Side-chain changes in a minibinder against a pyridoxamine 5'-phosphate oxidase domain protein

The target was the pyridoxamine 5'-phosphate oxidase N-terminal domain-containing protein.

Target sequence: MPAGHRDTQGWPLSPEIEKFLAADGQGILTTLRPDGTLHSVPVSFTWDSEARLARVMTVGMSKKARNLVQAPGGRVSLCQRDNISSWVTLEGTGTVHDDAERLADGSRRYSERYGKDWLNPPNPVVIEIAVDRVMSRNV

Starting minibinder sequence: SNNLSKEEREELARLILYMVEQLAKAGLIEKFNKKEREYLKEFLKLIEEYKKGHTYEELVDYIEKQVKKMSKEEVEFYLDVLDLE

All structures and binding outcomes described here were computed by a structure prediction model, and none was measured in an experiment.

The first candidate, Tyr18Phe in helix 1 of the binder, was predicted to strengthen binding over the starting design. Both rings rested against target Pro121 and Pro122, and a salt bridge appeared elsewhere between binder Asp80 and target Lys63. Aromatic faces pack well against proline, and dropping the hydroxyl may have suited this nonpolar patch. This candidate became the template, the best design so far and the base for further changes.

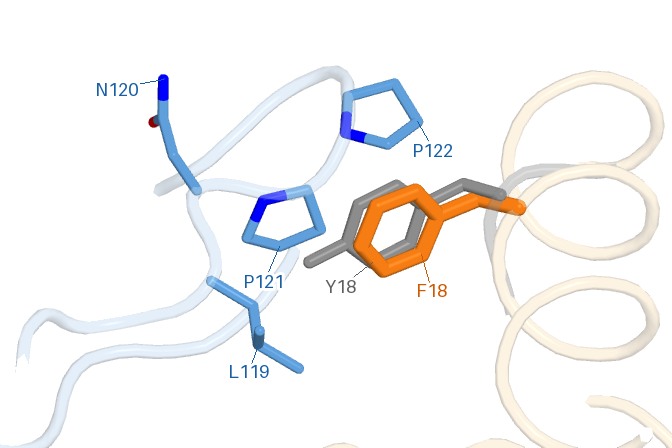
Tyr18Phe, with the old side chain in gray, the new one in orange, and target Leu119, Asn120, Pro121 and Pro122 in blue. In every panel, a dashed line is a polar contact in that particular model; a bond that most other predictions lack is treated as absent in the text.

Phe18Val came out far behind the template in the prediction. Phenylalanine had covered target Pro121 and Pro122, whereas with valine the binder could not be placed reliably on the target. The short, branched side chain probably could not span the prolines. Phe18 was kept.

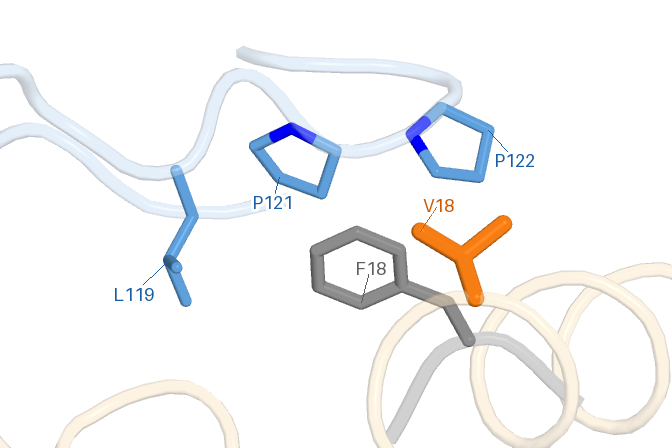
Phe18Val beside target Leu119, Pro121 and Pro122.

Leu4Ile, in the loop at the binder's N-terminus, left predicted binding about the same. Neither isomer made lasting contact with the target, which likely explained why moving the branch point mattered little. The template kept its leucine.

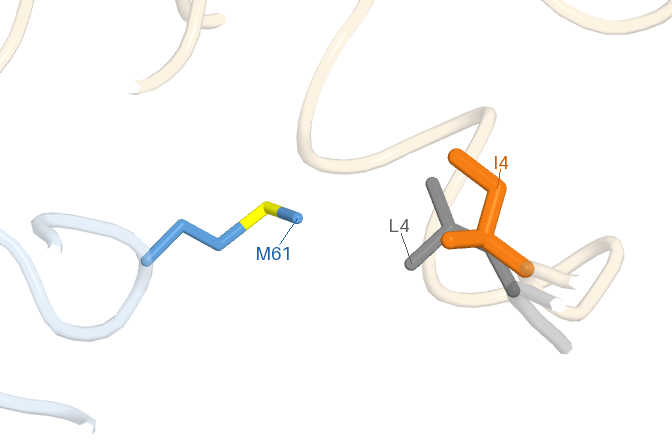
Leu4Ile, shown with target Met61.

Glu85Ala, at the binder's C-terminus, came out level with the template in the prediction. The glutamate had hydrogen-bonded to target Ser44 in the starting design, but in the template it only grazed target Gln26 and Ser44. Alanine held no contact, so apparently little was lost or gained, and it was not adopted.

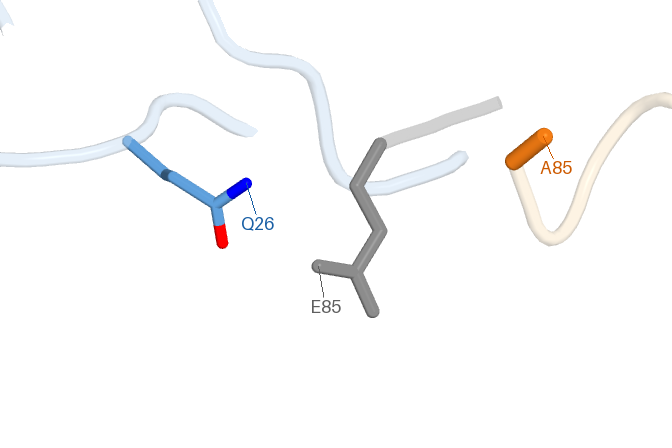
Glu85Ala, shown with target Gln26.

With Glu76Asp in helix 4, the complex was expected to be about as stable as before. The glutamate had formed a salt bridge with target Lys63, which aspartate, one methylene shorter, hardly reached. That bridge seemed dispensable, perhaps because binder Asp80 paired with the same lysine. Glu76 stayed.

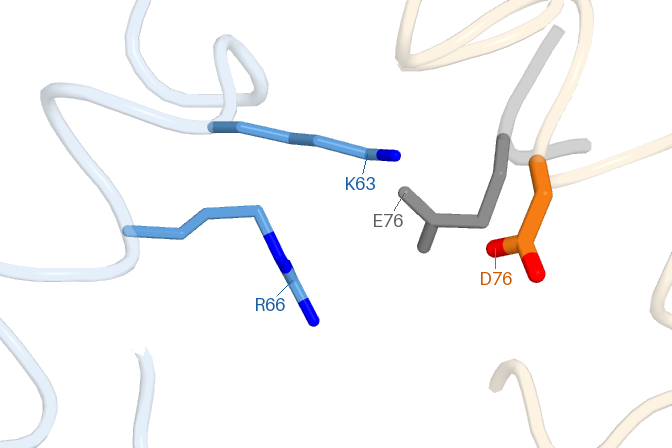
Glu76Asp near target Lys63 and Arg66.

The Phe18Met candidate was expected to be a weaker binder than the template. Packing shifted from target Pro121 and Pro122 to Leu119 and Pro121. Binder Arg14 also came away from target Pro122, and binder Glu76 and Asp80 lost their salt bridges to target Lys63, although binder Glu11 gained a hydrogen bond to target Asn123. Methionine is hydrophobic and long enough to reach this loop, but its flexible chain may have positioned the binder less well than a flat ring. The change was dropped.

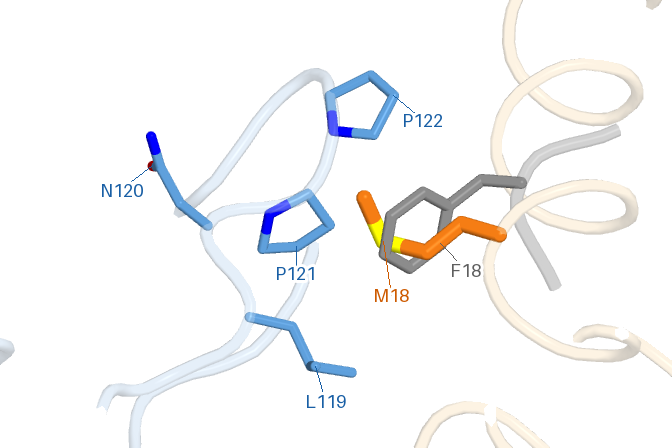
Phe18Met alongside target Leu119, Asn120, Pro121 and Pro122.

Leu84Trp, at the end of helix 4, made no appreciable difference to predicted binding. Neither leucine nor the much larger indole settled against the target, so the added hydrophobic surface appeared to have no partner. The template was left as it was.

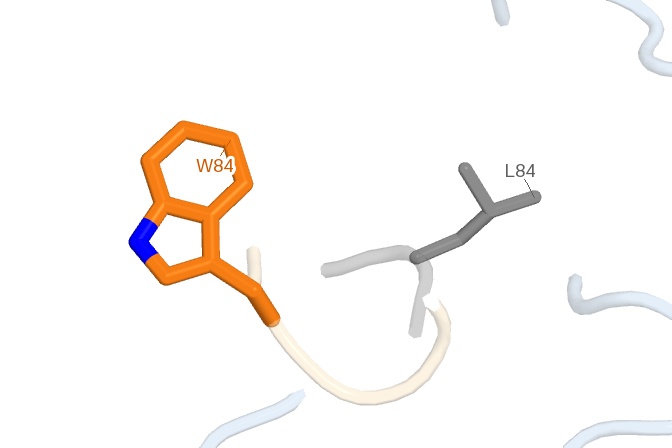
Leu84Trp, with the old binder laid onto the new pose and no target residue near enough to draw.

Arg14Ile in helix 1 finished about even with the template in the prediction. Both side chains leaned on target Pro122, and binder Glu85 picked up a hydrogen bond to target Ser44. The arginine was probably contributing through its aliphatic stem more than its charge, a role isoleucine could also fill. Arg14 was retained.

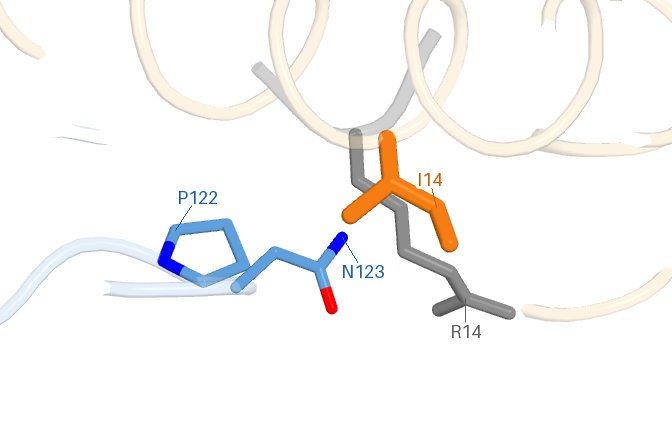
Arg14Ile next to target Pro122 and Asn123.

Glu85Lys was predicted to neither strengthen nor weaken binding. The glutamate's faint contact with target Gln26 and Ser44 disappeared, and lysine found no stable partner. Together with the alanine result, this reversal suggested that charge at the binder's C-terminal side chain mattered little. It was not carried forward.

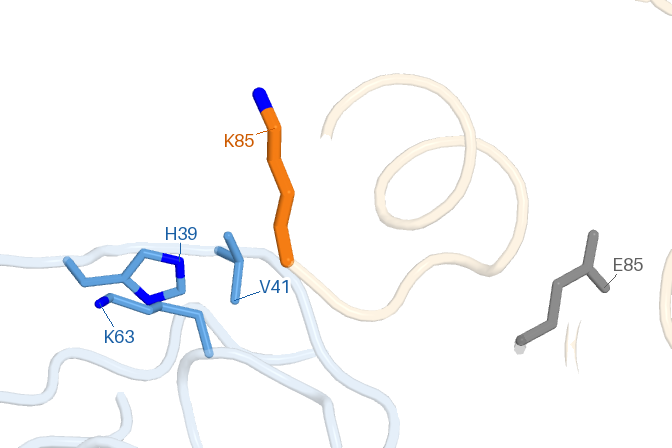
Glu85Lys, with the old binder laid onto the new pose and target His39, Val41 and Lys63 drawn.

Phe18Ile was predicted to destabilize the complex. Where the ring had lain across target Pro121 and Pro122, isoleucine only brushed Pro122. Binder Glu76 lost its salt bridge to target Lys63, while binder Glu11 and Glu85 gained hydrogen bonds to target Asn123 and Ser44, respectively. As with methionine, hydrophobic character alone seemed a poor substitute for the ring's shape, and the template kept Phe18.

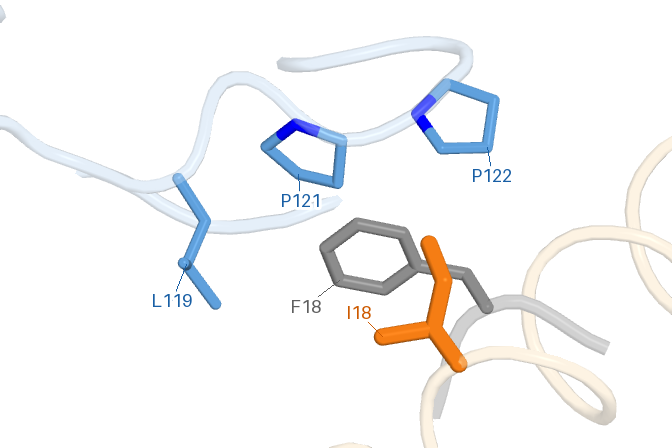
Phe18Ile, shown with target Leu119, Pro121 and Pro122.

For Leu84Tyr, expected binding was essentially unchanged. Tyrosine, like leucine and tryptophan, did not engage the target in any sustained way. Binder Gln22 came to rest against target Leu119, but with no evident benefit, and Leu84 remained.

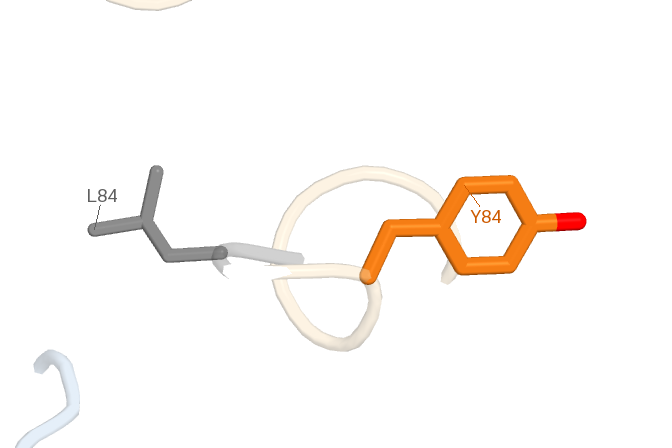
Leu84Tyr, with the old binder overlaid on the new pose and no target residue within drawing range.

Glu11Gln in helix 1 roughly matched the template in the prediction. Glutamate had packed against target Met61 and Asn123, and glutamine kept only the Met61 contact. A neutral side chain of similar size served about as well, suggesting that the negative charge was not needed. The template retained Glu11.

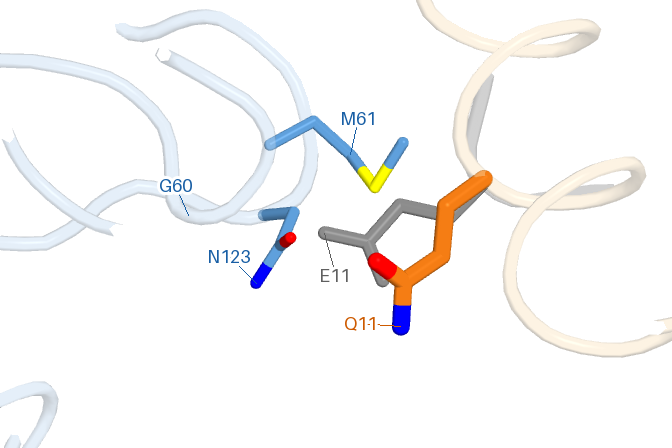
Glu11Gln near target Gly60, Met61 and Asn123.

Phe18Gln was predicted to weaken binding greatly. The ring's packing against target Pro121 and Pro122 gave way to a complex too uncertain for its contacts to be read. A flexible side chain ending in a polar amide was presumably a poor match for the proline surfaces. It was set aside.

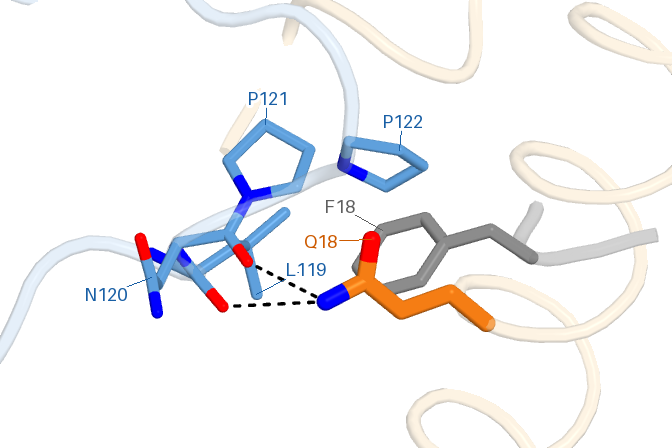
Phe18Gln beside target Leu119, Asn120, Pro121 and Pro122.

The candidate carrying Phe18Asp was expected to be a far weaker binder. Phenylalanine had sat on target Pro121 and Pro122, but aspartate yielded no dependable binding geometry. It is short, and burying its charge against nonpolar rings would be costly, so both size and polarity may have worked against it. Phe18 again stayed.

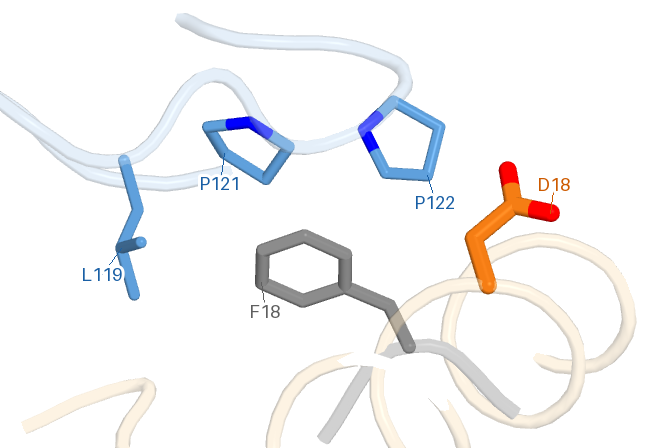
Phe18Asp alongside target Leu119, Pro121 and Pro122.

Glu8Met, early in helix 1, had little effect on the predicted stability of the complex. Glutamate had only skimmed target Met61, whereas the new methionine packed against it. The contacts did not explain why this closer fit brought no gain. The change was not kept.

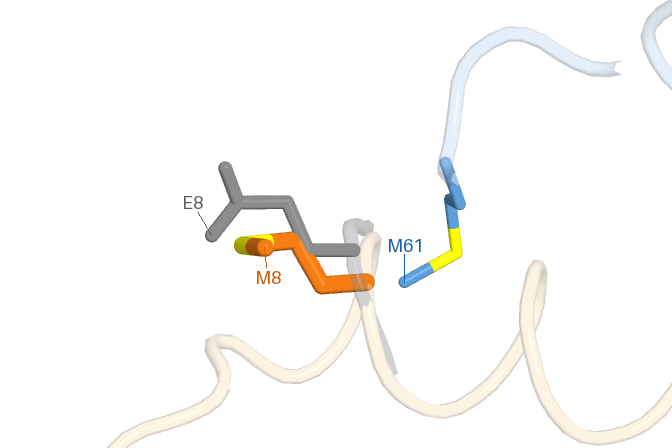
Glu8Met next to target Met61.

Leu82Ala in helix 4 came out ahead in the prediction. The leucine had packed against target Val59 and Met61 in the starting design but had no persistent contact in the template, and alanine lightly touched target Val59 and Lys64. Such slight contacts hardly accounted for the gain, though a smaller side chain may have let the end of the helix sit closer to the target. This candidate, carrying Tyr18Phe + Leu82Ala, became the template.

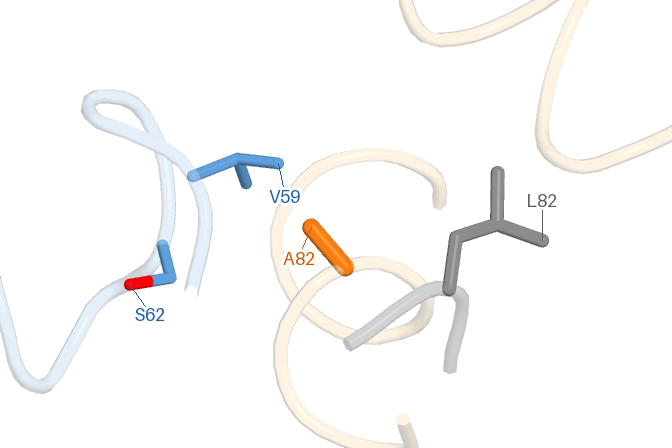
Leu82Ala near target Val59 and Ser62.

Glu85Phe was predicted to stabilize the complex by a large margin. In the new template the glutamate had no regular partner, whereas phenylalanine packed against target Leu119. Elsewhere, binder Leu15 gained packing against target Met61, binder Ala82 settled onto target Ser62, and binder Asp83 formed a hydrogen bond to target His39. The ring plausibly anchored a loose terminus on a hydrophobic surface and helped seat helix 4. Alanine and lysine had found no such contact, although they were tried before Leu82Ala, so whether the gain depended on Ala82 remained open. Phe85 was taken into the template.

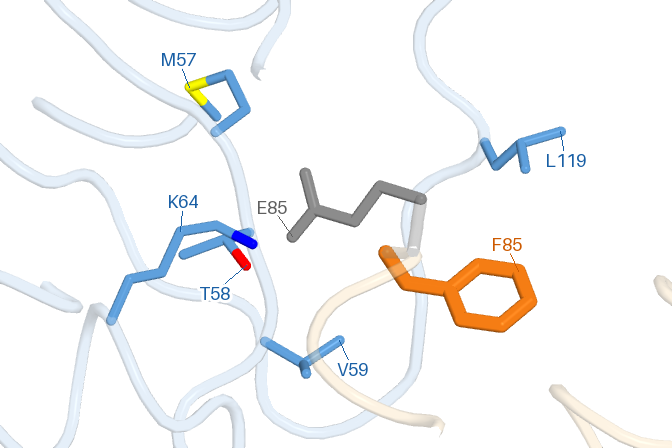
Glu85Phe among target Met57, Thr58, Val59, Lys64 and Leu119.

With Glu11Trp, the candidate fell behind the template in the prediction. Glutamate had lain against target Met61 and Asn123, while tryptophan kept Asn123 and traded Met61 for Pro122. Since glutamine had earlier held on to Met61 at no apparent cost, the penalty may have come from leaving that methionine or from the bulk of the indole. Glu11 was kept.

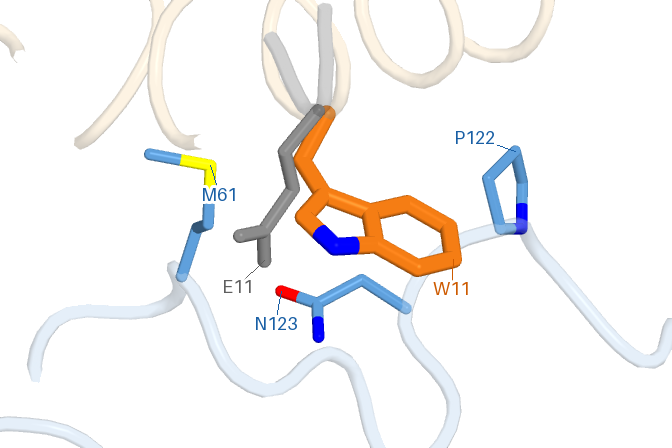
Glu11Trp, shown with target Met61, Pro122 and Asn123.

Leu79Ile in helix 4 was expected to bind about as well as the template. Leucine had packed against target Met61, and isoleucine packed against target Lys63 instead. One nonpolar contact may have offset the other, as lysine also offers an aliphatic stem. Leu79 remained.

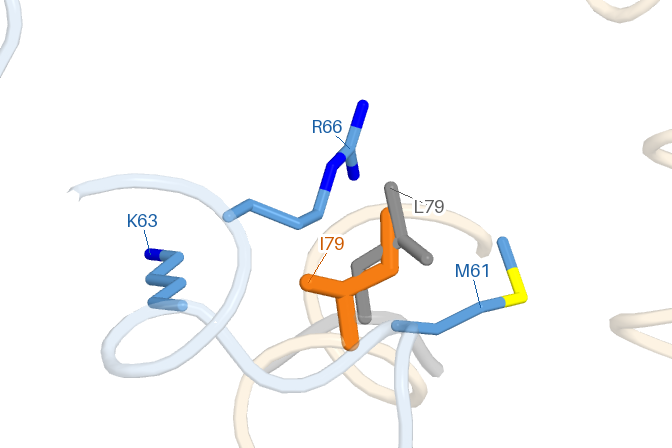
Leu79Ile beside target Met61, Lys63 and Arg66.

The best design of the series carried Tyr18Phe + Leu82Ala + Glu85Phe. It was expected to be a far stronger binder than the starting design, and its interface was modelled with confidence.

Final minibinder sequence: SNNLSKEEREELARLILFMVEQLAKAGLIEKFNKKEREYLKEFLKLIEEYKKGHTYEELVDYIEKQVKKMSKEEVEFYLDVADLF

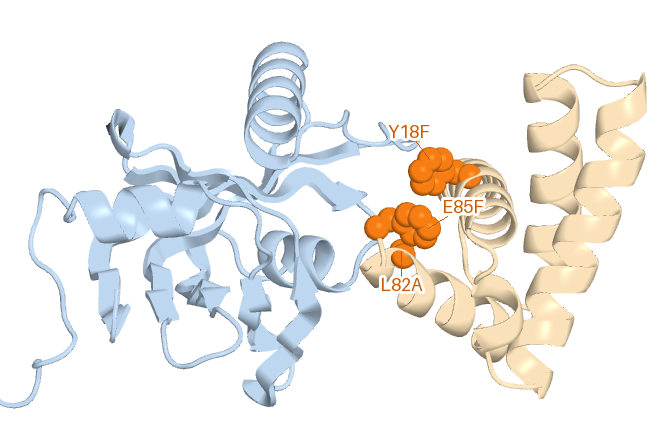
The whole final complex, with the target in pale blue, the binder in pale orange, and the side chains that differ from the start as orange spheres.

Taken together, the predictions favored a binder that covered the target's nonpolar surfaces around Met61 and from Leu119 to Pro122. Binder position 18 was the most sensitive of those varied. Phenylalanine, which in the final complex lay against target Leu119, Pro121 and Pro122, was preferred over tyrosine, methionine and isoleucine, and by a wide margin over valine, glutamine and aspartate. A second phenylalanine at binder position 85 also reached target Leu119, and a small alanine was favored over leucine at position 82, next to target Ser62. Binder Glu11, Leu12, Leu15 and Leu79 surrounded target Met61, with Leu15 also meeting target Val59, while either arginine or isoleucine at position 14 could lean on target Pro122.

The polar part of the modelled interface relied on acidic side chains in helix 4. Binder Asp83 formed a salt bridge with target Lys64 and hydrogen bonds to target His39 and the backbone of Lys63 and Lys64, although, like binder Leu12 and Leu15, it was never varied. Binder Glu76 and Asp80 paired with target Lys63, and shortening Glu76 was tolerated. The changes tried at binder positions 4, 8 and 84 offered no advantage. What the predictions disfavored was tryptophan at position 11 and, above all, a small, polar or charged side chain in place of the ring at position 18.